Mutating a Minibinder Against an RNA 2',3'-Cyclic Phosphodiesterase

The target was an RNA 2',3'-cyclic phosphodiesterase from Paenibacillaceae.

Target sequence: MELFVGLDFPASVSQELKRVQRALRVFDPSGAYEPKENFHLTLHYIGEVASPDALTERLLKVNRKPFELTLHELGMFDIVGGNVVWVNVRAEPRLHDLHQRISGILAELSTGKKQYSFDPHISIAYDCRANISDVFSSCTVAAVTFEVSRFYLYEVSDLPEGMRFRKLNDFELKG

Starting binder sequence: MRERLVERLYRKAARRMIALGIPVDPELLRELVEEEVDREIARGNLYDAPDTDRLSPAEIAAVRAIVRAYLRARYGMN

Predicted complex (target, then binder):
Amino acid sequence: MELFVGLDFPASVSQELKRVQRALRVFDPSGAYEPKENFHLTLHYIGEVASPDALTERLLKVNRKPFELTLHELGMFDIVGGNVVWVNVRAEPRLHDLHQRISGILAELSTGKKQYSFDPHISIAYDCRANISDVFSSCTVAAVTFEVSRFYLYEVSDLPEGMRFRKLNDFELKG
Amino acid sequence: MRERLVERLYRKAARRMIALGIPVDPELLRELVEEEVDREIARGNLYDAPDTDRLSPAEIAAVRAIVRAYLRARYGMN
């Protein structure tokens, strides 16, 4: 099973992400726009494992309080004849602390995998045209604020129509 | 033909990295592309023919060398 830990979003965030996708699609109708069901913010990539059971037990011990995040500006990166477009979140130390706590707990299982740097973002489109950034000033992201009150263990499926992410477990932030 | 294979492997690895929320960092991207090469080798999918299940160590090394050269040229990882 290929797994990662991440955040999902309330309807207010998903509605704004879809609005931004619609604005981008006017300029680039051939881009690959993520379906609503794929919207996520990855906290920690795990990779291939035989079973989620030990991970699930460990993730119950995170013990962090809920906090707020706010959507920020668009970003992009050029990848092999196409651009990836994402939405950033405003800097929030509690998000980075949550990431570090999860990574620390999972490292105790001796996975032997590398620790990746953490740069939180929400991918919304890929294979976009080379000049997609020309429209970013007309595609302003609204500063939607939302509560982070839980995180999820996701399974990755690599389907012909693209990747899909299935929630295996949810974990409440209680503090 | 080599360029098409390398481009496909790189695009697949880079797309996975971005979709899985891993930040774009040239050294990390190289490592993840090498992992994707290993997955495609295990699946027998390095060529457009679906049944090439076994590659020699020399062929594997050649694919990795091509991927590294491509990433160096693309992202300036000297």
């Amino acid at each position: 099973m290929e797994l990662f830990v991440g955040l999902d979003f309330p309807a207010s965030v998903s509605q704004e992400l879809k609005r931004v996708q619609r604005a981008l699609r006017v300029f680039d109708p051939s881009g690959a726009y993520e379906p609503k069901e794929n919207f996520h913010l990855t906290l920690h990539y795990i990779g291939e494992v035989a079973s989620p059971d030990a991970l699930t037990e460990r993730l119950l011990k995170v013990n962090r309080k809920p906090f707020e995040l706010t959507l920020h500006e668009l970003g992009m990166f050029d990848i092999v004849g196409g651009n990836v477009v994402w939405v950033n979140v405003r800097a929030e130390p509690r998000l980075h602390d949550l990431h570090q706590r999860i990574s620390g707990i999972l490292a105790e299982l001796s996975t032997g995998k590398k620790q990746y740097s953490f740069d939180p973002h929400i991918s919304i489109a890929y294979d976009c045209r080379a000049n997609i950034s020309d429209v970013f000033s007309s595609c302003t992201v609204a500063a939607v604020t939302f509560e982070v009150s839980r995180f999820y263990l996701y399974e990755v499926s690599d389907l012909p129509e693209g990747m899909r992410f299935r929630k295996l477990n949810d974990f409440e932030l209680k503090g | 033909m080599r360029e098409r294979l390398v481009e496909r492997l790189y695009r697949k690895a880079a797309r996975r990295m971005i979709a899985l929320g891993i930040p774009v960092d040239p050294e990390l991207l190289r490592e993840l592309v090498e992992e994707e090469v290993d997955r495609e080798i295990a699946r027998g999918n390095l060529y457009d023919a679906p049944d090439t299940d076994r590659l020699s160590p020399a062929e594997i090394a050649a694919v990795r060398a091509i991927v590294r050269a491509y990433l160096r040229a693309r992202y300036g990882m000297n």

All structures and binding changes described here are computational predictions, not experimental observations.

Round 1 made A14→L/R15→I in the binder's first helix, where A14 rested against target I79 and R15 against target Y126. The pair was computed to be about neutral, so the starting sequence remained the working design. Both new side chains touched target I79, and I15 kept the Y126 contact, but the added hydrophobic bulk brought no evident gain.

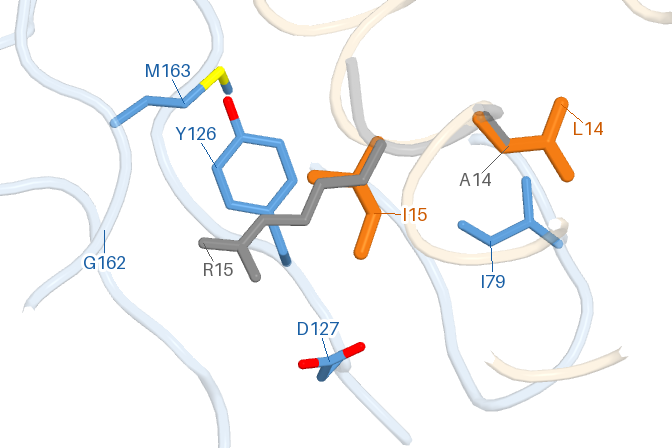
A14→L and R15→I near target I79 and Y126, with old side chains gray, new ones orange and target residues blue. Throughout, dashed lines are the polar contacts of just the one model drawn; the description keeps to bonds found in a majority of the models.

Round 2 tried Y10→P/R16→K. Y10 lay against target V80, while R16 formed a salt bridge with target E2 and touched M163. By the model, the variant was about as likely to bind, and it was not kept. Lysine preserved the charge and both contacts of R16. Proline lost V80, suggesting that this contact was dispensable.

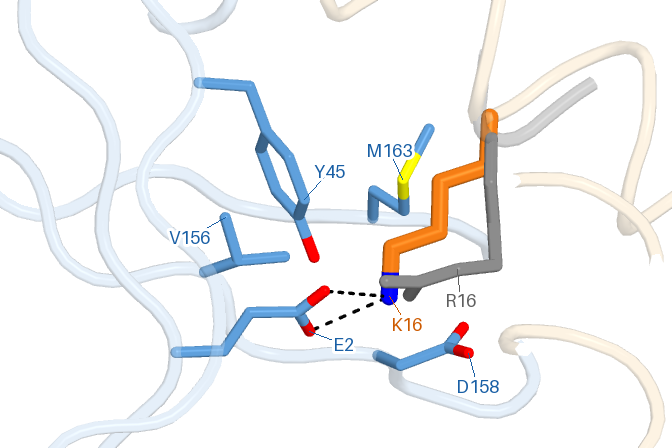
R16→K beside target E2 and M163.

Round 3 introduced I18→Y/G21→L. I18 packed against target I79 and V84, with a backbone hydrogen bond to S123, and loop residue G21 grazed target H40, T42 and H121. The computed effect was about neutral, and the working design stood. The variant could not be placed confidently on the target, leaving no reliable contacts to interpret.

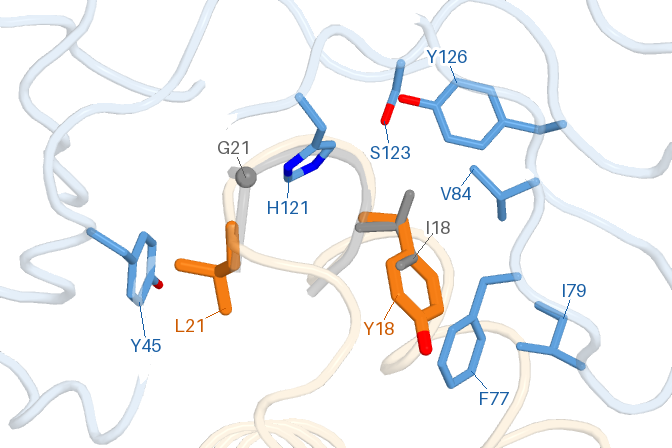
I18→Y and G21→L near target I79, V84, H121 and S123.

Round 4 combined I22→F/L71→V. Loop residue I22 touched target Y45, whereas L71, in the third helix, had no lasting contact. This variant was far more likely to bind, by the model, and became the working design. F22 reached both target Y45 and Y116, and binder R15 gained a salt bridge with target E34. Aromatic packing may have helped, but V71, though without a steady contact, could have altered how the binder's helices sat together.

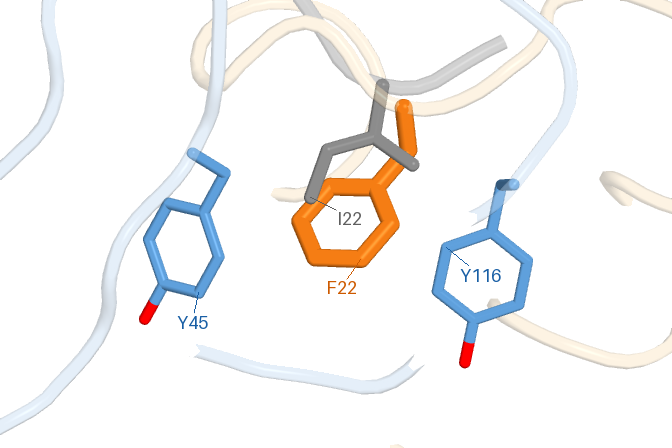
F22 replacing isoleucine near target Y45 and Y116.

Round 5 made A14→R/R30→I. A14 now packed against target F77, which R30, in the second helix, only brushed. The pair was computed to be strongly unfavorable and was dropped. No reliable binding mode emerged. A long, charged side chain at position 14 may suit this hydrophobic patch poorly.

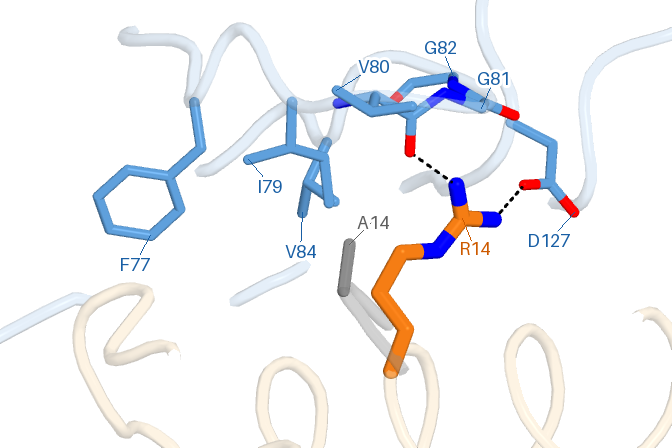
A14→R near target F77, I79 and V84.

In round 6, R30→Q/L32→H replaced the arginine skimming target F77 and a leucine lying against target Y116. The model judged the variant less likely to bind, and it was discarded. H32 still touched Y116, Q30 had no steady partner, and binder A14 slipped from target F77 to I79. The more polar histidine may have packed less well than leucine.

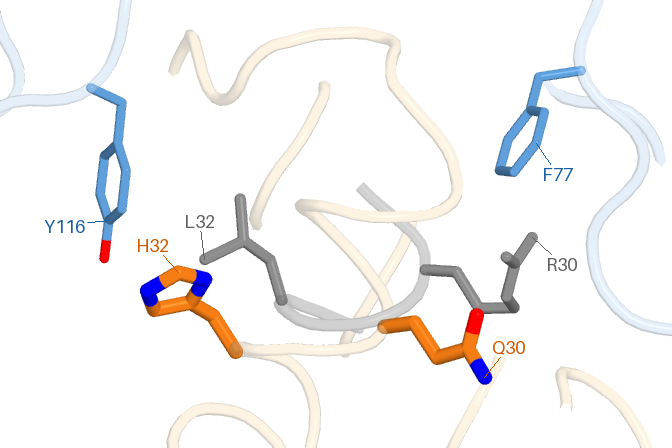
R30→Q and L32→H with target F77 and Y116.

Round 7 tested R11→E/A19→I in the first helix. R11 touched target G82, and the backbone of A19 hydrogen-bonded to target H40 and T42. The computed effect was strongly unfavorable, so neither mutation was kept. The binder shifted, with E11 meeting target V80. I19 touched target Y126, M163 and F165 but lost the T42 bond. Its bulk may have displaced the helix, although the charge reversal could also have contributed.

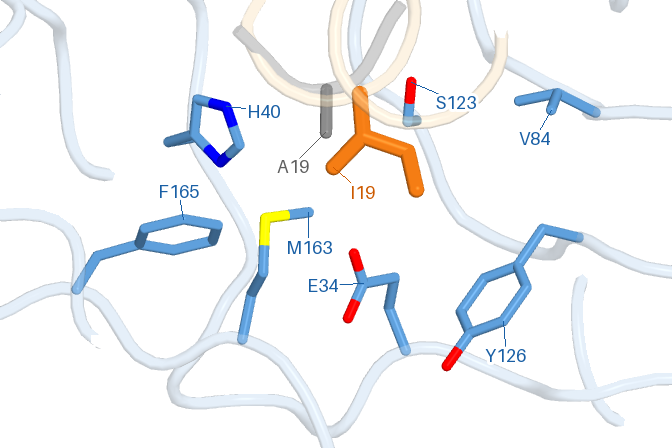
A19→I among target H40, Y126, M163 and F165.

Round 8 made I18→L/A19→L. I18 sat against target F77, V84 and W86, with a backbone hydrogen bond to H121, while A19 bonded to target H40 and T42. Binding became less likely, by the model, and the pair was set aside. The backbone bonds survived and L19 touched more of the target, but L18 lost F77. Shape probably mattered more here than added contact.

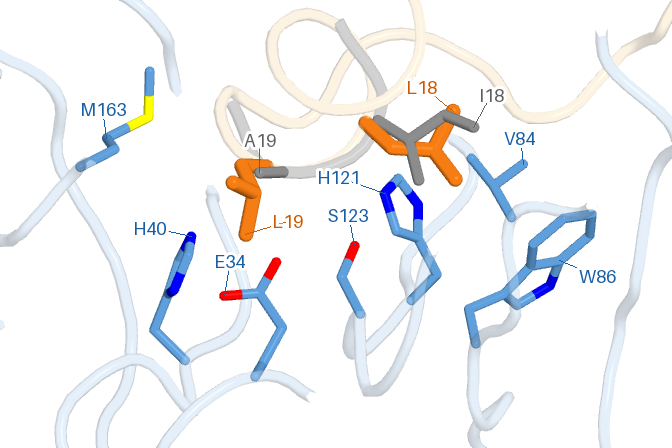
I18→L and A19→L near target H40, V84, W86 and H121.

Round 9 brought R16→A/P23→S. R16 formed a salt bridge with target E2, and loop residue P23 packed against target Y116. The pair was computed to be favorable and entered the working design. The binder repositioned, with A16 against target M163 and S23 hydrogen-bonded to target D119. Binder K12 also gained a salt bridge with target D127. A shorter side chain or a more flexible loop may have allowed a better seating.

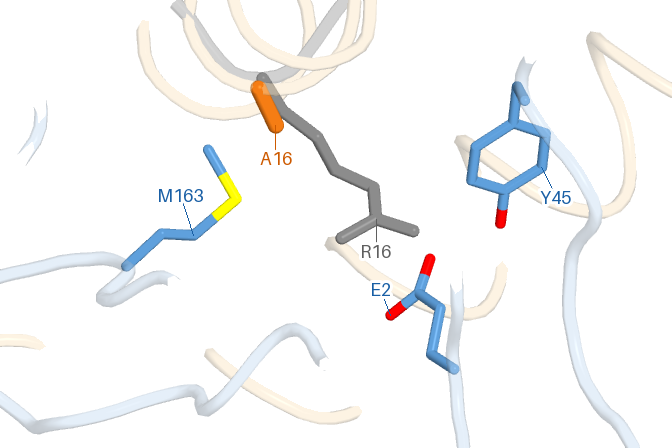
R16→A beside target E2 and M163.

Round 10 tried R54→V/I60→D. Loop residue R54 touched target P160 and paired with E161, while I60, in the third helix, rested on target D158. The variant was less likely to bind, by the model, and was rejected. Neither replacement held a contact, and binder L55 lost its backbone hydrogen bond to target P160. Removing a positive charge and adding a negative one probably suited this acidic stretch poorly.

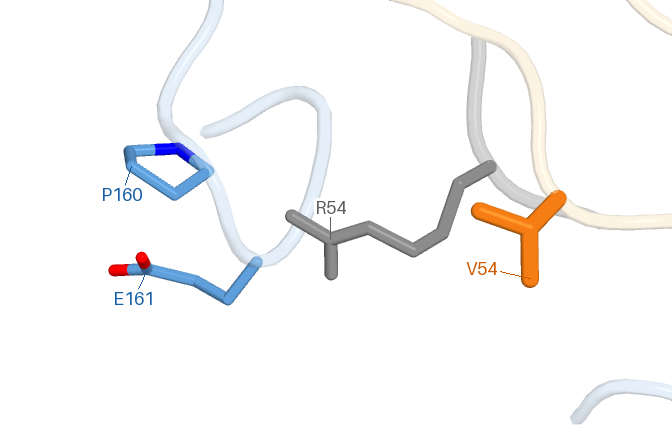
R54→V beside target P160 and E161.

Round 11 made A16→R/M77→L. A16 touched target M163, and M77 had no steady partner. This was computed to be unfavorable, and the working design stayed. R16 recovered its salt bridge with target E2, but the binder moved, breaking the bonds from K12 to target D127, L20 to target T42 and S23 to target D119. Together with round 9, this pointed toward a small residue at 16, though neither round isolated it.

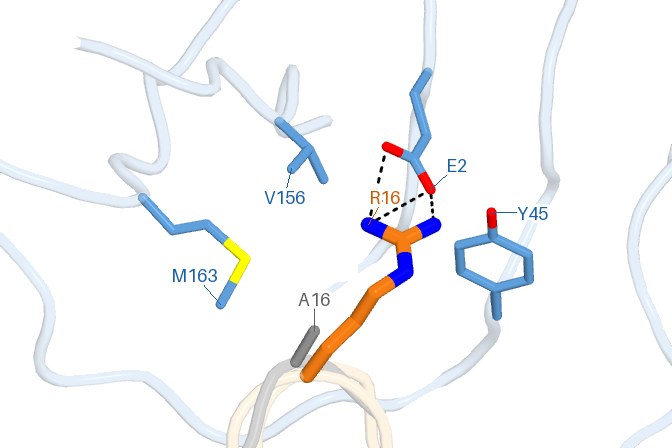
A16→R near target E2 and M163.

Round 12 introduced K12→F/R68→D. K12 paired with target D127, and R68, in the third helix, just reached target E48. The model made binding far less likely, and both mutations were dropped. It found no dependable placement for the binder. Both had removed positive charge near a target carboxylate, a plausible cause.

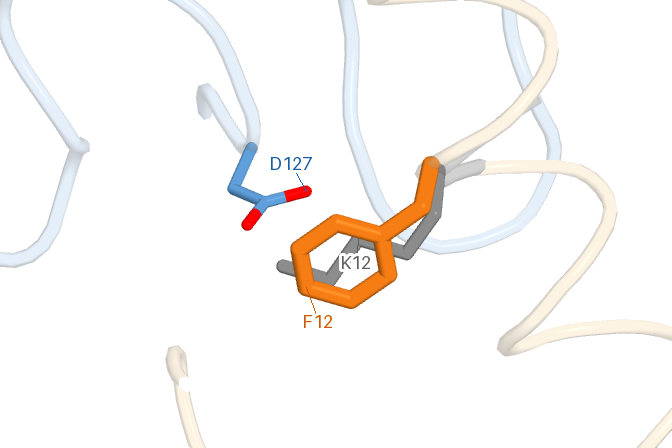
K12→F near target D127, with the variant laid onto the earlier design's pose.

In round 13, A14→D/Y75→D changed an alanine touching target F77 and I79 and a third-helix tyrosine that packed on target Y116 and bonded backbone to backbone with K113. The pair was computed to be strongly unfavorable and was not retained. The binder's position became uncertain. Aspartate is costly to strip of water, so it probably fitted poorly against these nonpolar surfaces.

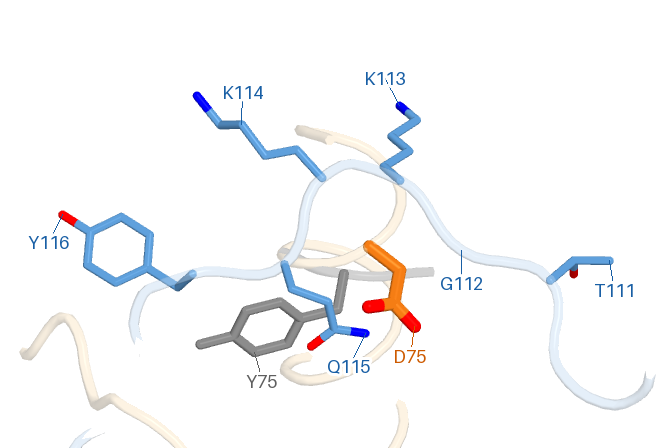
Y75→D near target K113 and Y116, with the variant laid onto the earlier design's pose.

Round 14 tested P26→M/V67→N. P26, in the second helix, rested on target F77, and V67, in the third, grazed target Y45. This variant was less likely to bind, by the model, and was discarded. M26 met target I79 instead, N67 had no steady contact, and binder I18 lost target W86. Either mutation might have disturbed the seating of the first helix.

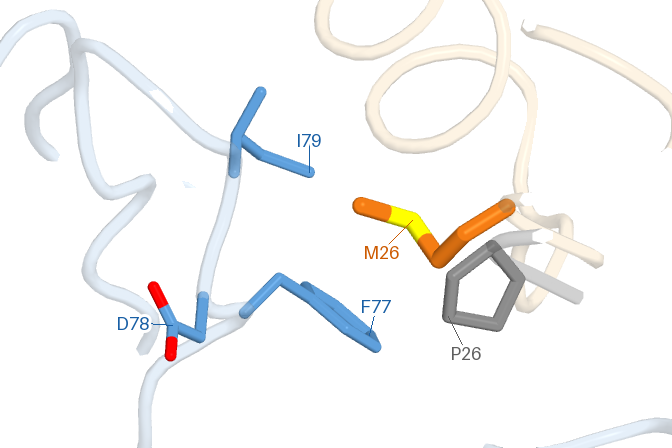
P26→M near target F77 and I79.

Round 15 made I18→D/F22→W. I18 nestled among target F77, V84, W86 and H121, and F22 lay on target Y45. The computed effect was strongly unfavorable, leaving the working design unchanged. No trustworthy pose remained. Burying a carboxylate in that largely hydrophobic pocket was a likely cause, though the larger tryptophan may have added crowding.

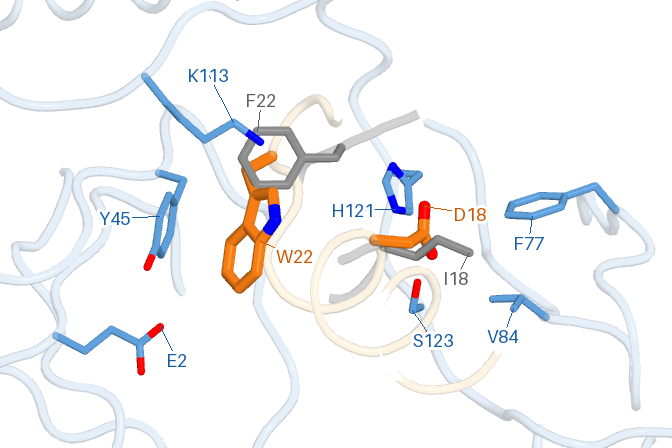
I18→D and F22→W near target Y45, F77, V84 and H121.

Round 16 combined S23→Y/Y75→V. S23 hydrogen-bonded to target D119, and Y75 held target K113 and Y116. By the model, binding was far less likely, so the pair was rejected. The binder shifted, Y23 merely packed against D119, and V75 only skimmed target K113 to Q115. Valine was probably too short to replace the ring against Y116.

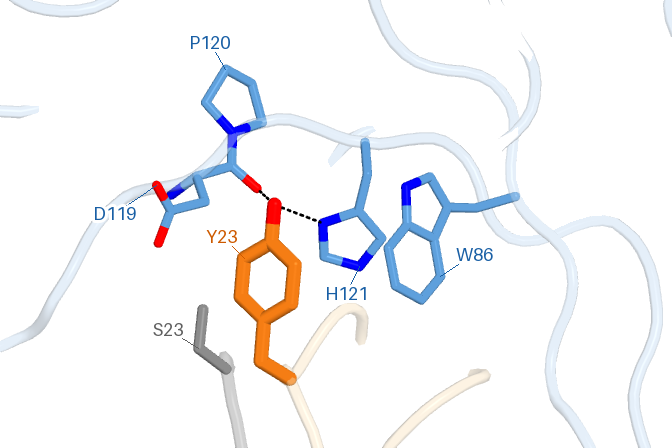
S23→Y beside target D119.

Round 17 tried F22→I/A73→L. F22 packed against target Y45, while A73, in the third helix, had no steady contact. The pair was computed to be favorable and was carried into the working design. I22 kept Y45, L73 made no lasting contact, and binder L20 and S23 lost their hydrogen bonds to the target, so the contacts did not explain the gain. An aromatic ring at 22 was apparently unnecessary, which cast doubt on its role in round 4.

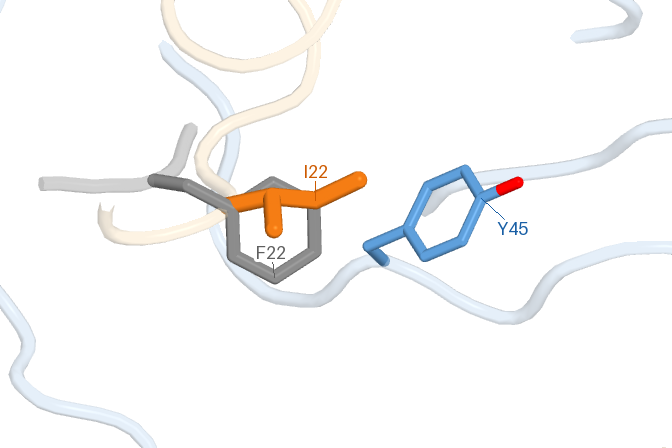
F22→I beside target Y45.

Round 18 made I18→R/S23→P. I18 occupied the pocket of target F77, V84, W86 and H121, and S23 now only brushed target S117. The variant was far less likely to bind, by the model, and was dropped. It had no convincing pose. Arginine probably fitted the pocket poorly, though proline may also have constrained the loop.

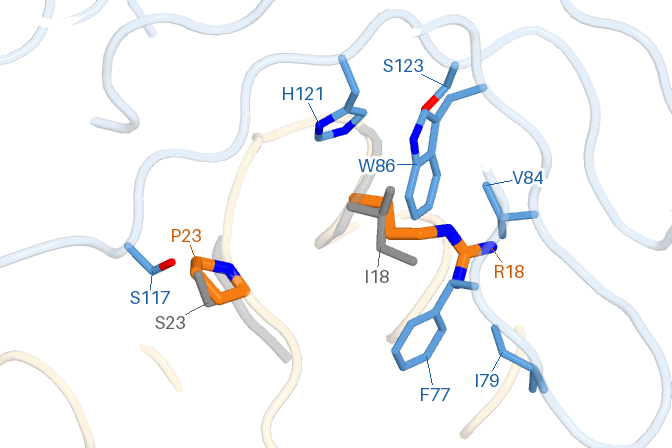
I18→R and S23→P near target F77, V84, W86 and S117, with the variant laid onto the earlier design's pose.

The best design overall came from round 17 and differed from the start by R16→A/P23→S/L71→V/A73→L. It had a confidently modelled interface and was far more likely to bind, by the model, than the starting design.

Final binder sequence: MRERLVERLYRKAARAMIALGISVDPELLRELVEEEVDREIARGNLYDAPDTDRLSPAEIAAVRAIVRAYVRLRYGMN

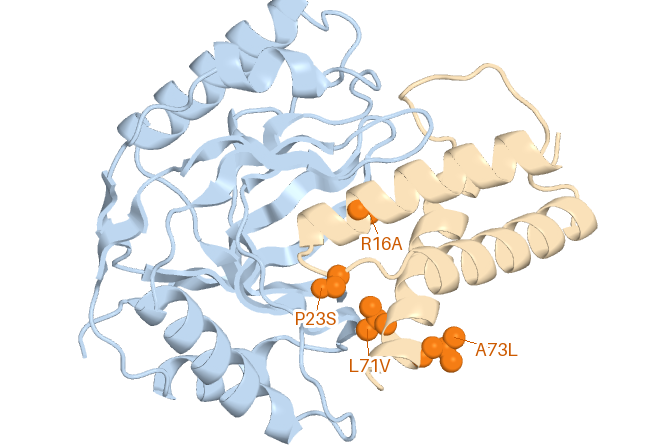
The final complex, with the target pale blue, the binder pale orange and side chains that differ from the start as orange spheres.

Although mutations were only tested in pairs, the predictions favored a consistent arrangement. At its center, binder I18 filled the pocket of target F77, V84, W86 and H121, and L20 packed on target F4, Y45 and M163. Small residues were favored at binder 16, against target M163, and at 19, whose backbone bonded to target H40 and T42. Hydrophobic side chains at binder 22, 71 and 77 covered target Y45, while the ring of Y75 lay against target Y116.

Around this core, the predictions favored positive charge facing the target's acidic residues. Binder R11 and K12 paired with target D127, R15 with target E34, and R54 with target E161. Binder R64 reached target E2, E48 and D158, and R68 also met target E48. The modelled results argued against charged residues at binder 14 or 18, added bulk at 19, a small side chain at 75, and acidic residues at 11, 60 or 68.